Designing a minibinder against a streptococcal cytosolic protein

An arginine stands out on the helix that borders this site, offering both a positive charge and a long side chain to pack against. The target, a cytosolic protein from Streptococcus, carries it beside a hydrophobic patch that stretches across to a strand.

Target sequence: MRKGTYGEMSTDEIYRRLGYERISLDMTTEIDGATHHGIDGVYHNPNGHLPYIIAEAKYGSARLSYLKNPEIKQMSREWIGDRLKDAVGGRKYQEIKHAVKTDNVGYQLVKVRKNGDIMINNLDAKANIIKP

Starting 70-residue minibinder: DDDDEDDDDNFDNNEEARVIIRALARIYENSSSPFTAFLAAIDYLRSRGLSPEEIINFVSRFSRRWARAQ

Predicted structure:
Amino acid sequence: MRKGTYGEMSTDEIYRRLGYERISLDMTTEIDGATHHGIDGVYHNPNGHLPYIIAEAKYGSARLSYLKNPEIKQMSREWIGDRLKDAVGGRKYQEIKHAVKTDNVGYQLVKVRKNGDIMINNLDAKANIIKP
Amino acid sequence: DDDDEDDDDNFDNNEEARVIIRALARIYENSSSPFTAFLAAIDYLRSRGLSPEEIINFVSRFSRRWARAQ
């Protein structure tokens, strides 16, 4: 049974229904399903209150991971900053980089439990969940 | 604790919110899976004119409360 990329396609469907278009490059994945650039999805809606959303999906008990040396949490600003250009390409990277500086980017964690419960939480600069 | 309680307890405190909550409950009851229900809830809330941010907040809160009630 395949795993991995099917879940990212489900997140694409969520944001599409919210009015967003995926602008991260096509997920070129091996059959076992890790994304080439590390970021699950980058979405754009010019009419949204947040024109850009960068999202990570986690399934079951999976959690945001940490890099070693220095300690850098997945979805933190530093982690994203190192990966965003690869995710969207150079031209869109410049537009989104500006949006980051002007607080026009949302950072979200989509939790999908095995029973199908779904929660979307905003993340702060250190990738901690922000209470609503 | 009043600020936290106001946010959660006021979620369904007005008549418009109650109409929406009843519609979401019907969607969840009639859907074959919670994921399908979640997608249909987004479609419904968008048809009601809610912004993406409002939809995310509403459906996430509803989904959590629904799971607790089951």
């Amino acid at each position: 049974m395949r795993k991995g990329t099917y879940g990212e396609m489900s997140t694409d469907e969520i944001y599409r229904r919210l009015g967003y278009e995926r602008i991260s490059l096509d997920m070129t994945t091996e059959i076992d399903g890790a994304t080439h650039h590390g970021i699950d999805g980058v979405y754009h809606n010019p009419n949204g209150h947040l024109p850009y959303i960068i999202a990570e999906a986690k399934y079951g008990s999976a959690r945001l991971s940490y890099l070693k040396n220095p300690e850098i949490k997945q979805m933190s600003r530093e982690w994203i900053g190192d990966r965003l250009k690869d995710a969207v390409g150079g031209r869109k990277y410049q537009e989104i980089k500006h949006a980051v500086k002007t607080d026009n980017v949302g950072y979200q964690l989509v939790k999908v439990r095995k029973n199908g419960d779904i929660m979307i939480n905003n993340l702060d600069a250190k990738a901690n969940i922000i209470k609503p | 604790d009043d600020d936290d309680e106001d946010d959660d307890d006021n979620f369904d405190n007005n008549e418009e919110a109650r109409v929406i909550i009843r519609a979401l409950a019907r969607i969840y009851e009639n859907s074959s899976s919670p994921f399908t229900a979640f997608l249909a809830a987004i479609d419904y809330l968008r048809s009601r004119g809610l912004s993406p941010e409002e939809i995310i907040n509403f459906v996430s809160r509803f989904s959590r409360r629904w799971a607790r009630a089951q």

Every structure and outcome here comes from computational prediction rather than measurement. At the start, the binder's third and fourth helices cover that arginine, Arg17, along with the target's Ile14, Leu18, Ile118 and Ile120. Each round changes the baseline, meaning the best binder so far, and is compared with it.

Q: Do I55W and S60M together favour binding or disfavour it?

A: They strongly disfavour it in the prediction. Both sit in the binder's fourth helix, where Ile55 rests against the target's Leu18 and Ser60 hydrogen-bonds to the target backbone at Ile120. The variant cannot be placed reliably on the target, perhaps because one or both larger side chains crowd the interface. The baseline stands.

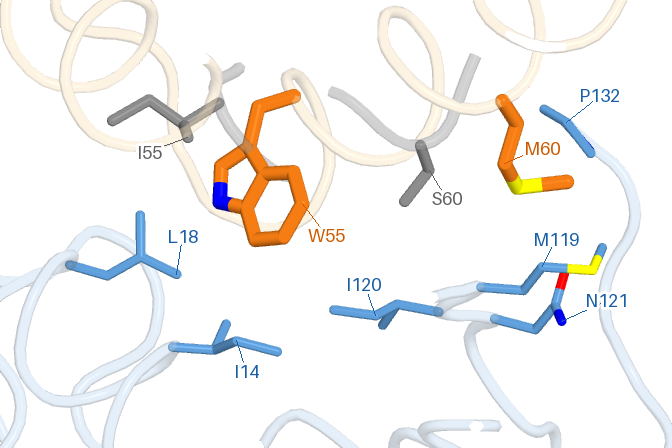
S60M and I55W, with old side chains in gray, new ones in orange, and target residues including Leu18, Met119 and Ile120 in blue. These views use one predicted model apiece and draw its polar contacts as dashes; the text goes by what most predictions agree on, which may be fewer bonds.

Q: If R46L is introduced, does binding go down?

A: No, predicted binding holds steady. Arg46, in the binder's third helix, hydrogen-bonds to the backbone of the target's Arg17, whereas leucine only grazes that residue. The bond therefore seems dispensable, but the change is not kept.

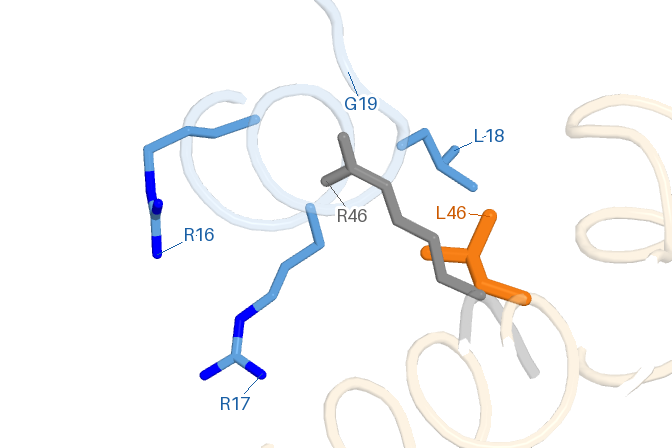
R46L beside the target's Arg16, Arg17, Leu18 and Gly19.

Q: The variant with F35N and R46Q binds about as well as the baseline. True or false?

A: False; it is predicted to bind far worse. The binder's Phe35, in the third helix, lies against the target's Ser10, Ile14 and Ile118, while asparagine reaches only the target's Met9. Glutamine preserves position 46's hydrogen bond, so lost hydrophobic packing is the likelier cause, though the changes are not separated. Both are dropped.

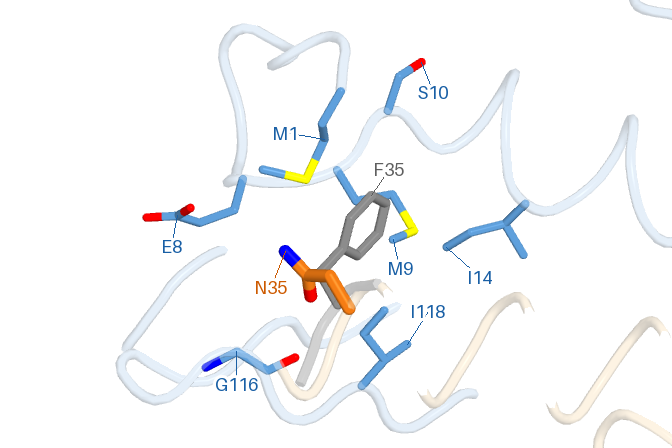
F35N among target residues including Met9, Ser10, Ile14 and Ile118.

Q: Gain, loss or no change from D3Y with E53Q?

A: A predicted gain, and both enter the baseline. Binder position 3, in a loop, makes no lasting target contact before or after. In the fourth helix, Glu53 touches the target's His49 and hydrogen-bonds to its Leu50 backbone, whereas Gln53 just brushes its Gln108 and Asn122. The binder's Ala67 also gains contact with the target's Asp117. Shedding negative charge may help, but the contacts offer no clear explanation, and neither change can take sole credit.

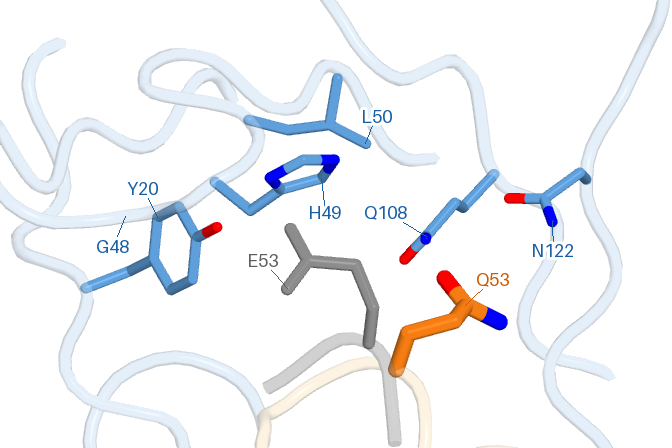
E53Q with target residues including His49, Leu50, Gln108 and Asn122.

Q: Any binding penalty from N14T?

A: None is predicted, and no bonus either. Neither asparagine nor threonine in this binder loop keeps in touch with the target, which probably explains the indifference. The baseline keeps Asn14.

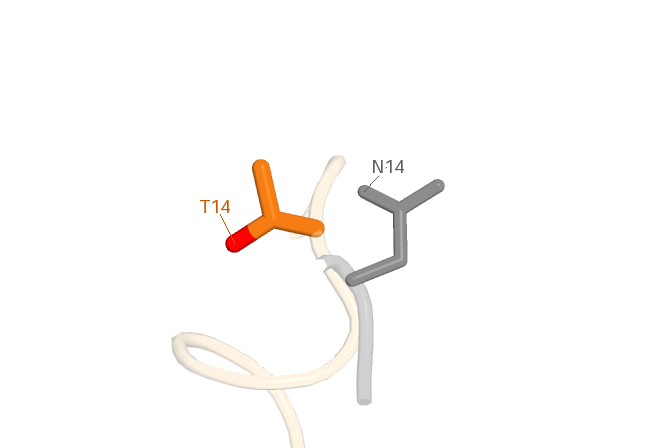
N14T, with no target residue near enough to draw.

Q: Does F35I give better affinity than the baseline has?

A: No, computed affinity is about equal. In the current baseline, Phe35 meets the target's Met9 and Ile118, and isoleucine retains only the latter. A hydrophobic side chain reaching that residue appears sufficient, even without a ring. The binder keeps Phe35.

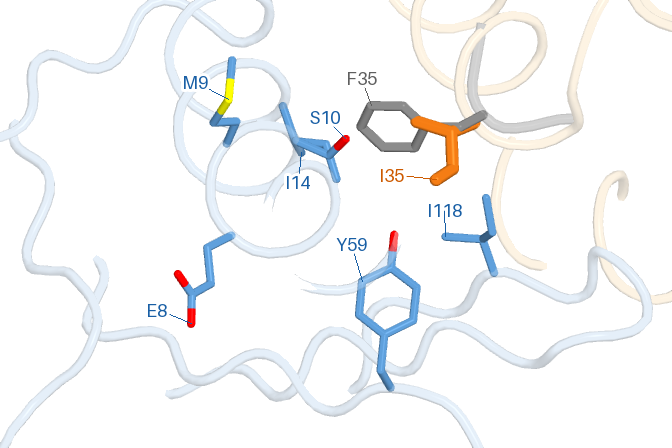
F35I near target residues including Met9, Ile14 and Ile118.

Q: Do I42W and A67Y favour binding or disfavour it?

A: They heavily disfavour modelled binding. The binder's Ile42, in the third helix, nestles against the target's Arg17 and Leu18, and Ala67, in the fourth, against the target's Asn115 and Asp117. No dependable complex emerges with the large rings, suggesting that at least one position lacks room. Neither is kept.

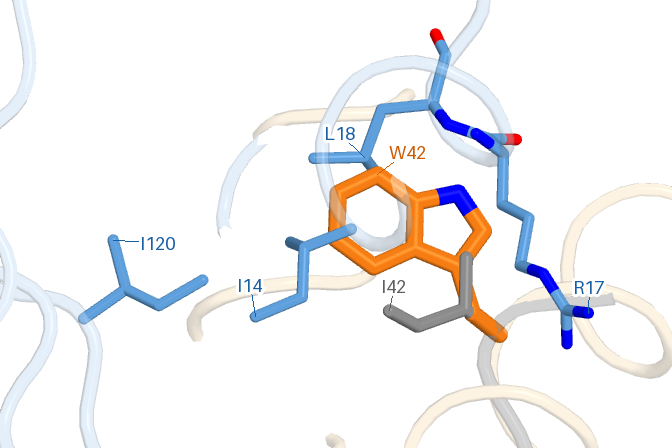
I42W laid onto the earlier design's pose, with the target's Ile14, Arg17, Leu18 and Ile120.

Q: With F38E and Q53D, does binding go down?

A: Yes, predicted binding drops sharply, and the baseline stays. The binder's Phe38 reaches from the third helix onto the target's Ile14, Ile118 and Ile120, while its Gln53 makes only glancing contacts. The variant's placement is uncertain. Burying a charge among isoleucines is plausibly costly, although the aspartate may contribute too.

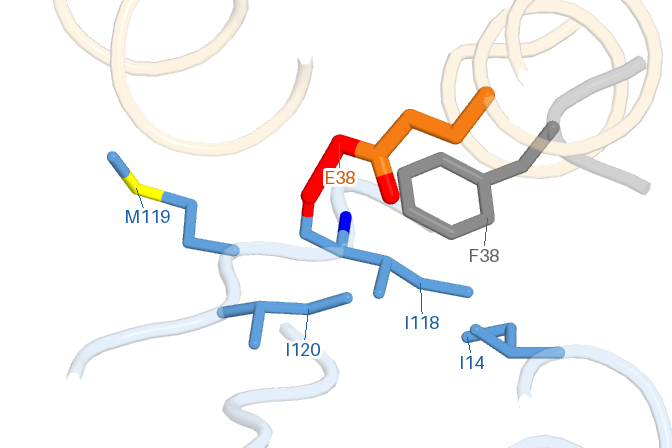
F38E with the target's Ile14, Ile118, Met119 and Ile120.

Q: The variant with L39R and S60K binds about as well as the baseline. True or false?

A: False; computed binding is much weaker. The binder's Leu39, in the third helix, sits against the target's Glu13, Ile14 and Arg17, and its Ser60 bonds to the target strand. Long, positive side chains may suit neither close approach, but there is no trustworthy arrangement to inspect. Both are discarded.

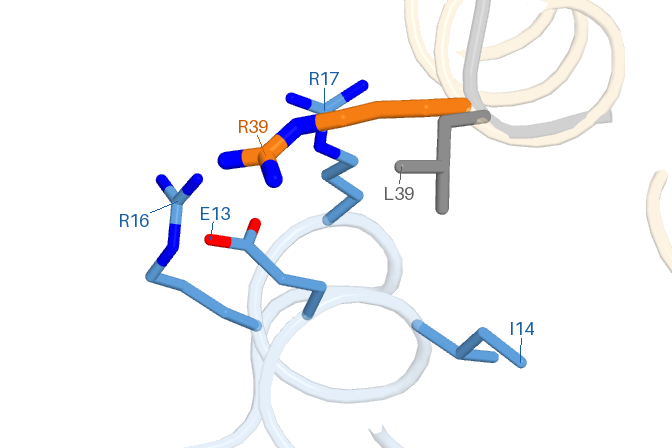
L39R laid onto the earlier design's pose, with the target's Glu13, Ile14, Arg16 and Arg17.

Q: Gain, loss or no change from I42F with D43K?

A: A large predicted loss, so the baseline remains. The binder's Ile42 and Asp43 both lean on the target's Arg17, the aspartate forming a salt bridge. The variant finds no convincing fit. Lysine could turn that attraction into repulsion, and phenylalanine could overfill the neighbouring space.

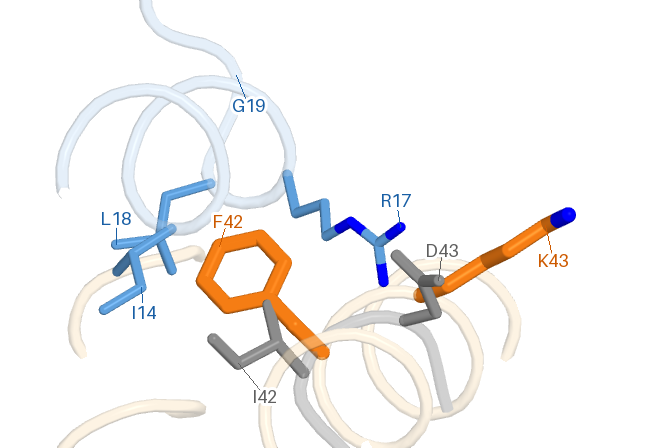
I42F and D43K laid onto the earlier design's pose, with the target's Ile14, Arg17, Leu18 and Gly19.

Q: Any binding penalty from S63Y?

A: Yes, a heavy predicted penalty. The binder's Ser63, in the fourth helix, hydrogen-bonds to the target backbone at Gly116 and Ile118. Tyrosine instead touches and bonds to the target's Asp117. The binder's Ser60 loses its backbone bond, and its Arg64 and Ala67 come away from that aspartate. New contacts from binder Arg46 to target Leu18 and binder Gln53 to target Leu50 do not compensate. The ring seems to displace the helix from the strand, and serine stays.

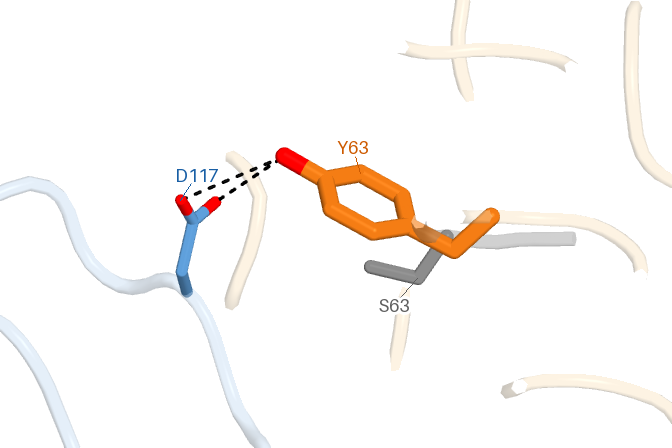
S63Y beside the target's Asp117, with the old binder laid onto the new pose.

Q: Does I55Y give better affinity than the baseline has?

A: No, expected affinity is far poorer. The binder's Ile55 fits against the target's Leu18, and tyrosine alone is enough to leave the complex unresolved. The position probably needs something compact and nonpolar. Isoleucine is retained.

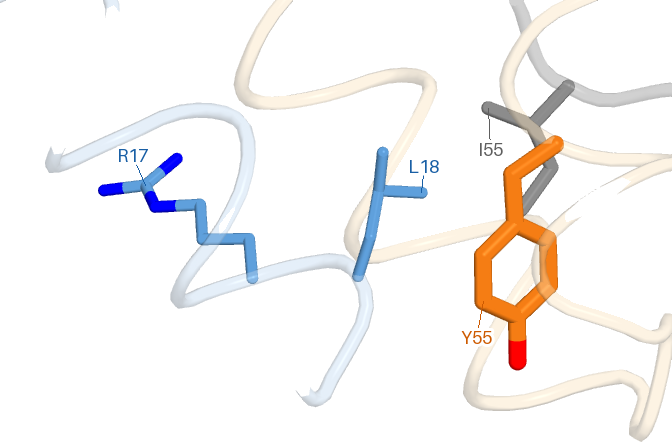
I55Y beside the target's Arg17 and Leu18.

Q: Do I42K and S60Q favour binding or disfavour it?

A: They are predicted to disfavour it greatly, and neither carries forward. Lysine brings positive charge to where the binder's Ile42 meets the target's Arg17 and Leu18, while glutamine may be too long to copy serine's bond to the target's Ile120. Without a reliable bound structure, either explanation remains possible.

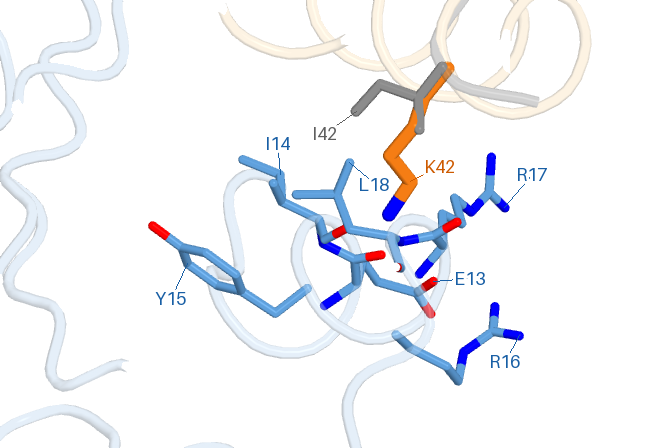
I42K laid onto the earlier design's pose, with target residues including Ile14, Arg17 and Leu18.

Q: If L39D and S63I are introduced, does binding go down?

A: Yes, modelled binding falls steeply, with no well-defined complex. Aspartate replaces the binder's hydrophobic Leu39 beside the target's Ile14 and Glu13, and the latter may repel it. Isoleucine lacks the hydroxyl that the binder's Ser63 offers the target backbone. Either could be responsible, and both are dropped.

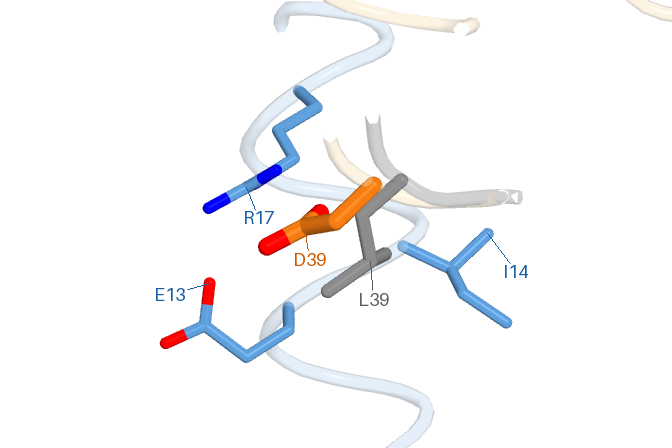
L39D laid onto the earlier design's pose, with the target's Glu13, Ile14 and Arg17.

Q: The R46E variant binds about as well as the baseline. True or false?

A: False; it is predicted to bind far worse and is not kept. The hydrogen bond to the target's Arg17 backbone gives way to faint contact with its Arg17 and Leu18, and the binder's Arg64 leaves the target's Asp117. Since leucine gives up the same bond without penalty, negative charge is the likelier problem, though the contacts do not show why.

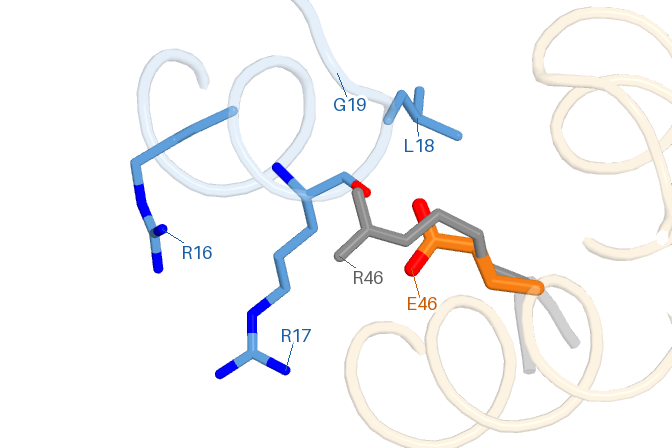
R46E beside the target's Arg16, Arg17, Leu18 and Gly19.

Q: Gain, loss or no change from P52L?

A: A predicted gain, and it joins the baseline. Pro52, in the binder's fourth helix, contacts the target's Leu18 and Tyr20. Leucine keeps both and extends to the target's Leu50. Binder Arg46 also settles against target Leu18, and binder Gln53 hydrogen-bonds to target Asn122. The longer hydrophobic side chain probably fills this edge of the patch more fully.

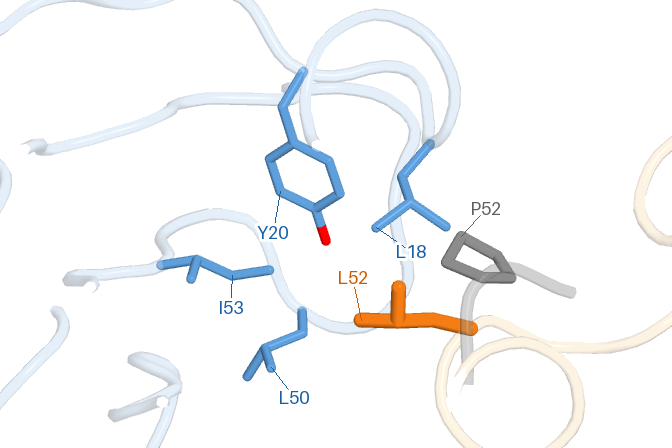
P52L with the target's Leu18, Tyr20, Leu50 and Ile53.

Q: Any binding penalty from P34A with S60E?

A: Yes, a large computed penalty, so neither is kept. At binder position 34, in the third helix, alanine touches the target's Gly116 just as proline does. Glutamate keeps serine's contact with the target's Met119 but loses the bond to its Ile120 backbone. The binder's Ser63 also loses its backbone bonds, and its Leu52 parts from the target's Leu50. This points toward S60E without isolating it.

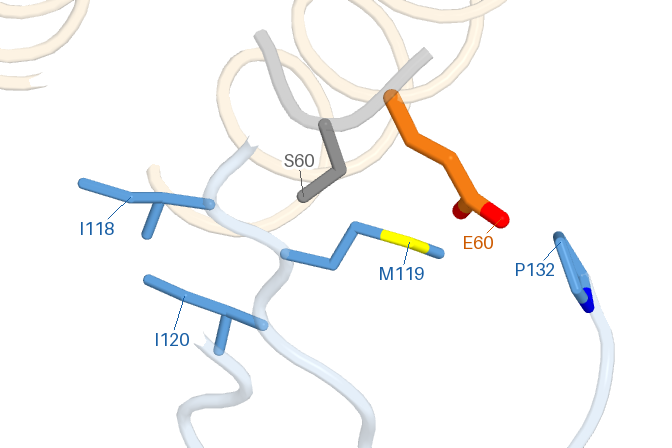
S60E with the target's Ile118, Met119, Ile120 and Pro132.

Q: Do I42Q and I56W give better affinity than the baseline has?

A: No, predicted affinity is much poorer, and the baseline stands. The binder's Ile42 contacts the target's Arg17 and Leu18, and its Ile56, in the fourth helix, spans the target's Leu18 and Ile120. The variant has no credible placement. Added polarity at the first position or bulk at the second could spoil this hydrophobic cluster.

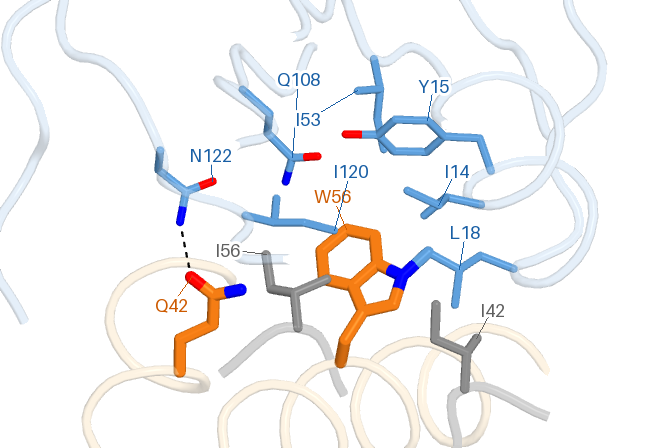
I56W and I42Q among target residues including Ile14, Leu18 and Ile120.

The best design overall carries D3Y, P52L and E53Q. It is predicted to bind far better than the start, through a confidently modelled interface.

Final sequence: DDYDEDDDDNFDNNEEARVIIRALARIYENSSSPFTAFLAAIDYLRSRGLSLQEIINFVSRFSRRWARAQ

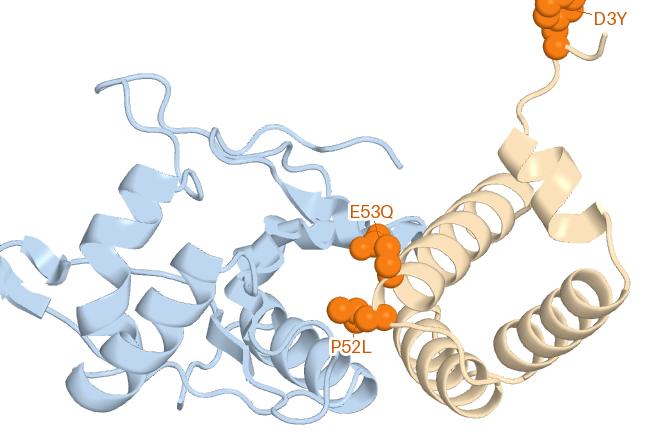
The whole final complex, with the target pale blue, the binder pale orange and side chains that differ from the start as orange spheres.

The predictions favour a binder that covers the target's Ile14, Leu18, Ile118 and Ile120 with closely fitting hydrophobic side chains, here Phe38, Leu39, Ile42, Ile55 and Ile56, plus phenylalanine or isoleucine at position 35. Leucine at binder position 52 extends that cover toward the target's Leu50. Around this core, the favoured design pairs its Asp43 with the target's Arg17 and sets its small Ser60 and Ser63 against the backbone of the target strand. Its Gln53 is favoured in company with Tyr3.

The clearest things to avoid in the binder are tyrosine at 55 or 63 and glutamate at 46, where arginine or leucine serves. With less certainty, because those changes come in pairs, the predictions also argue against charged, polar or oversized replacements in the hydrophobic core, a positive charge facing the target's Arg17, and long side chains at binder position 60.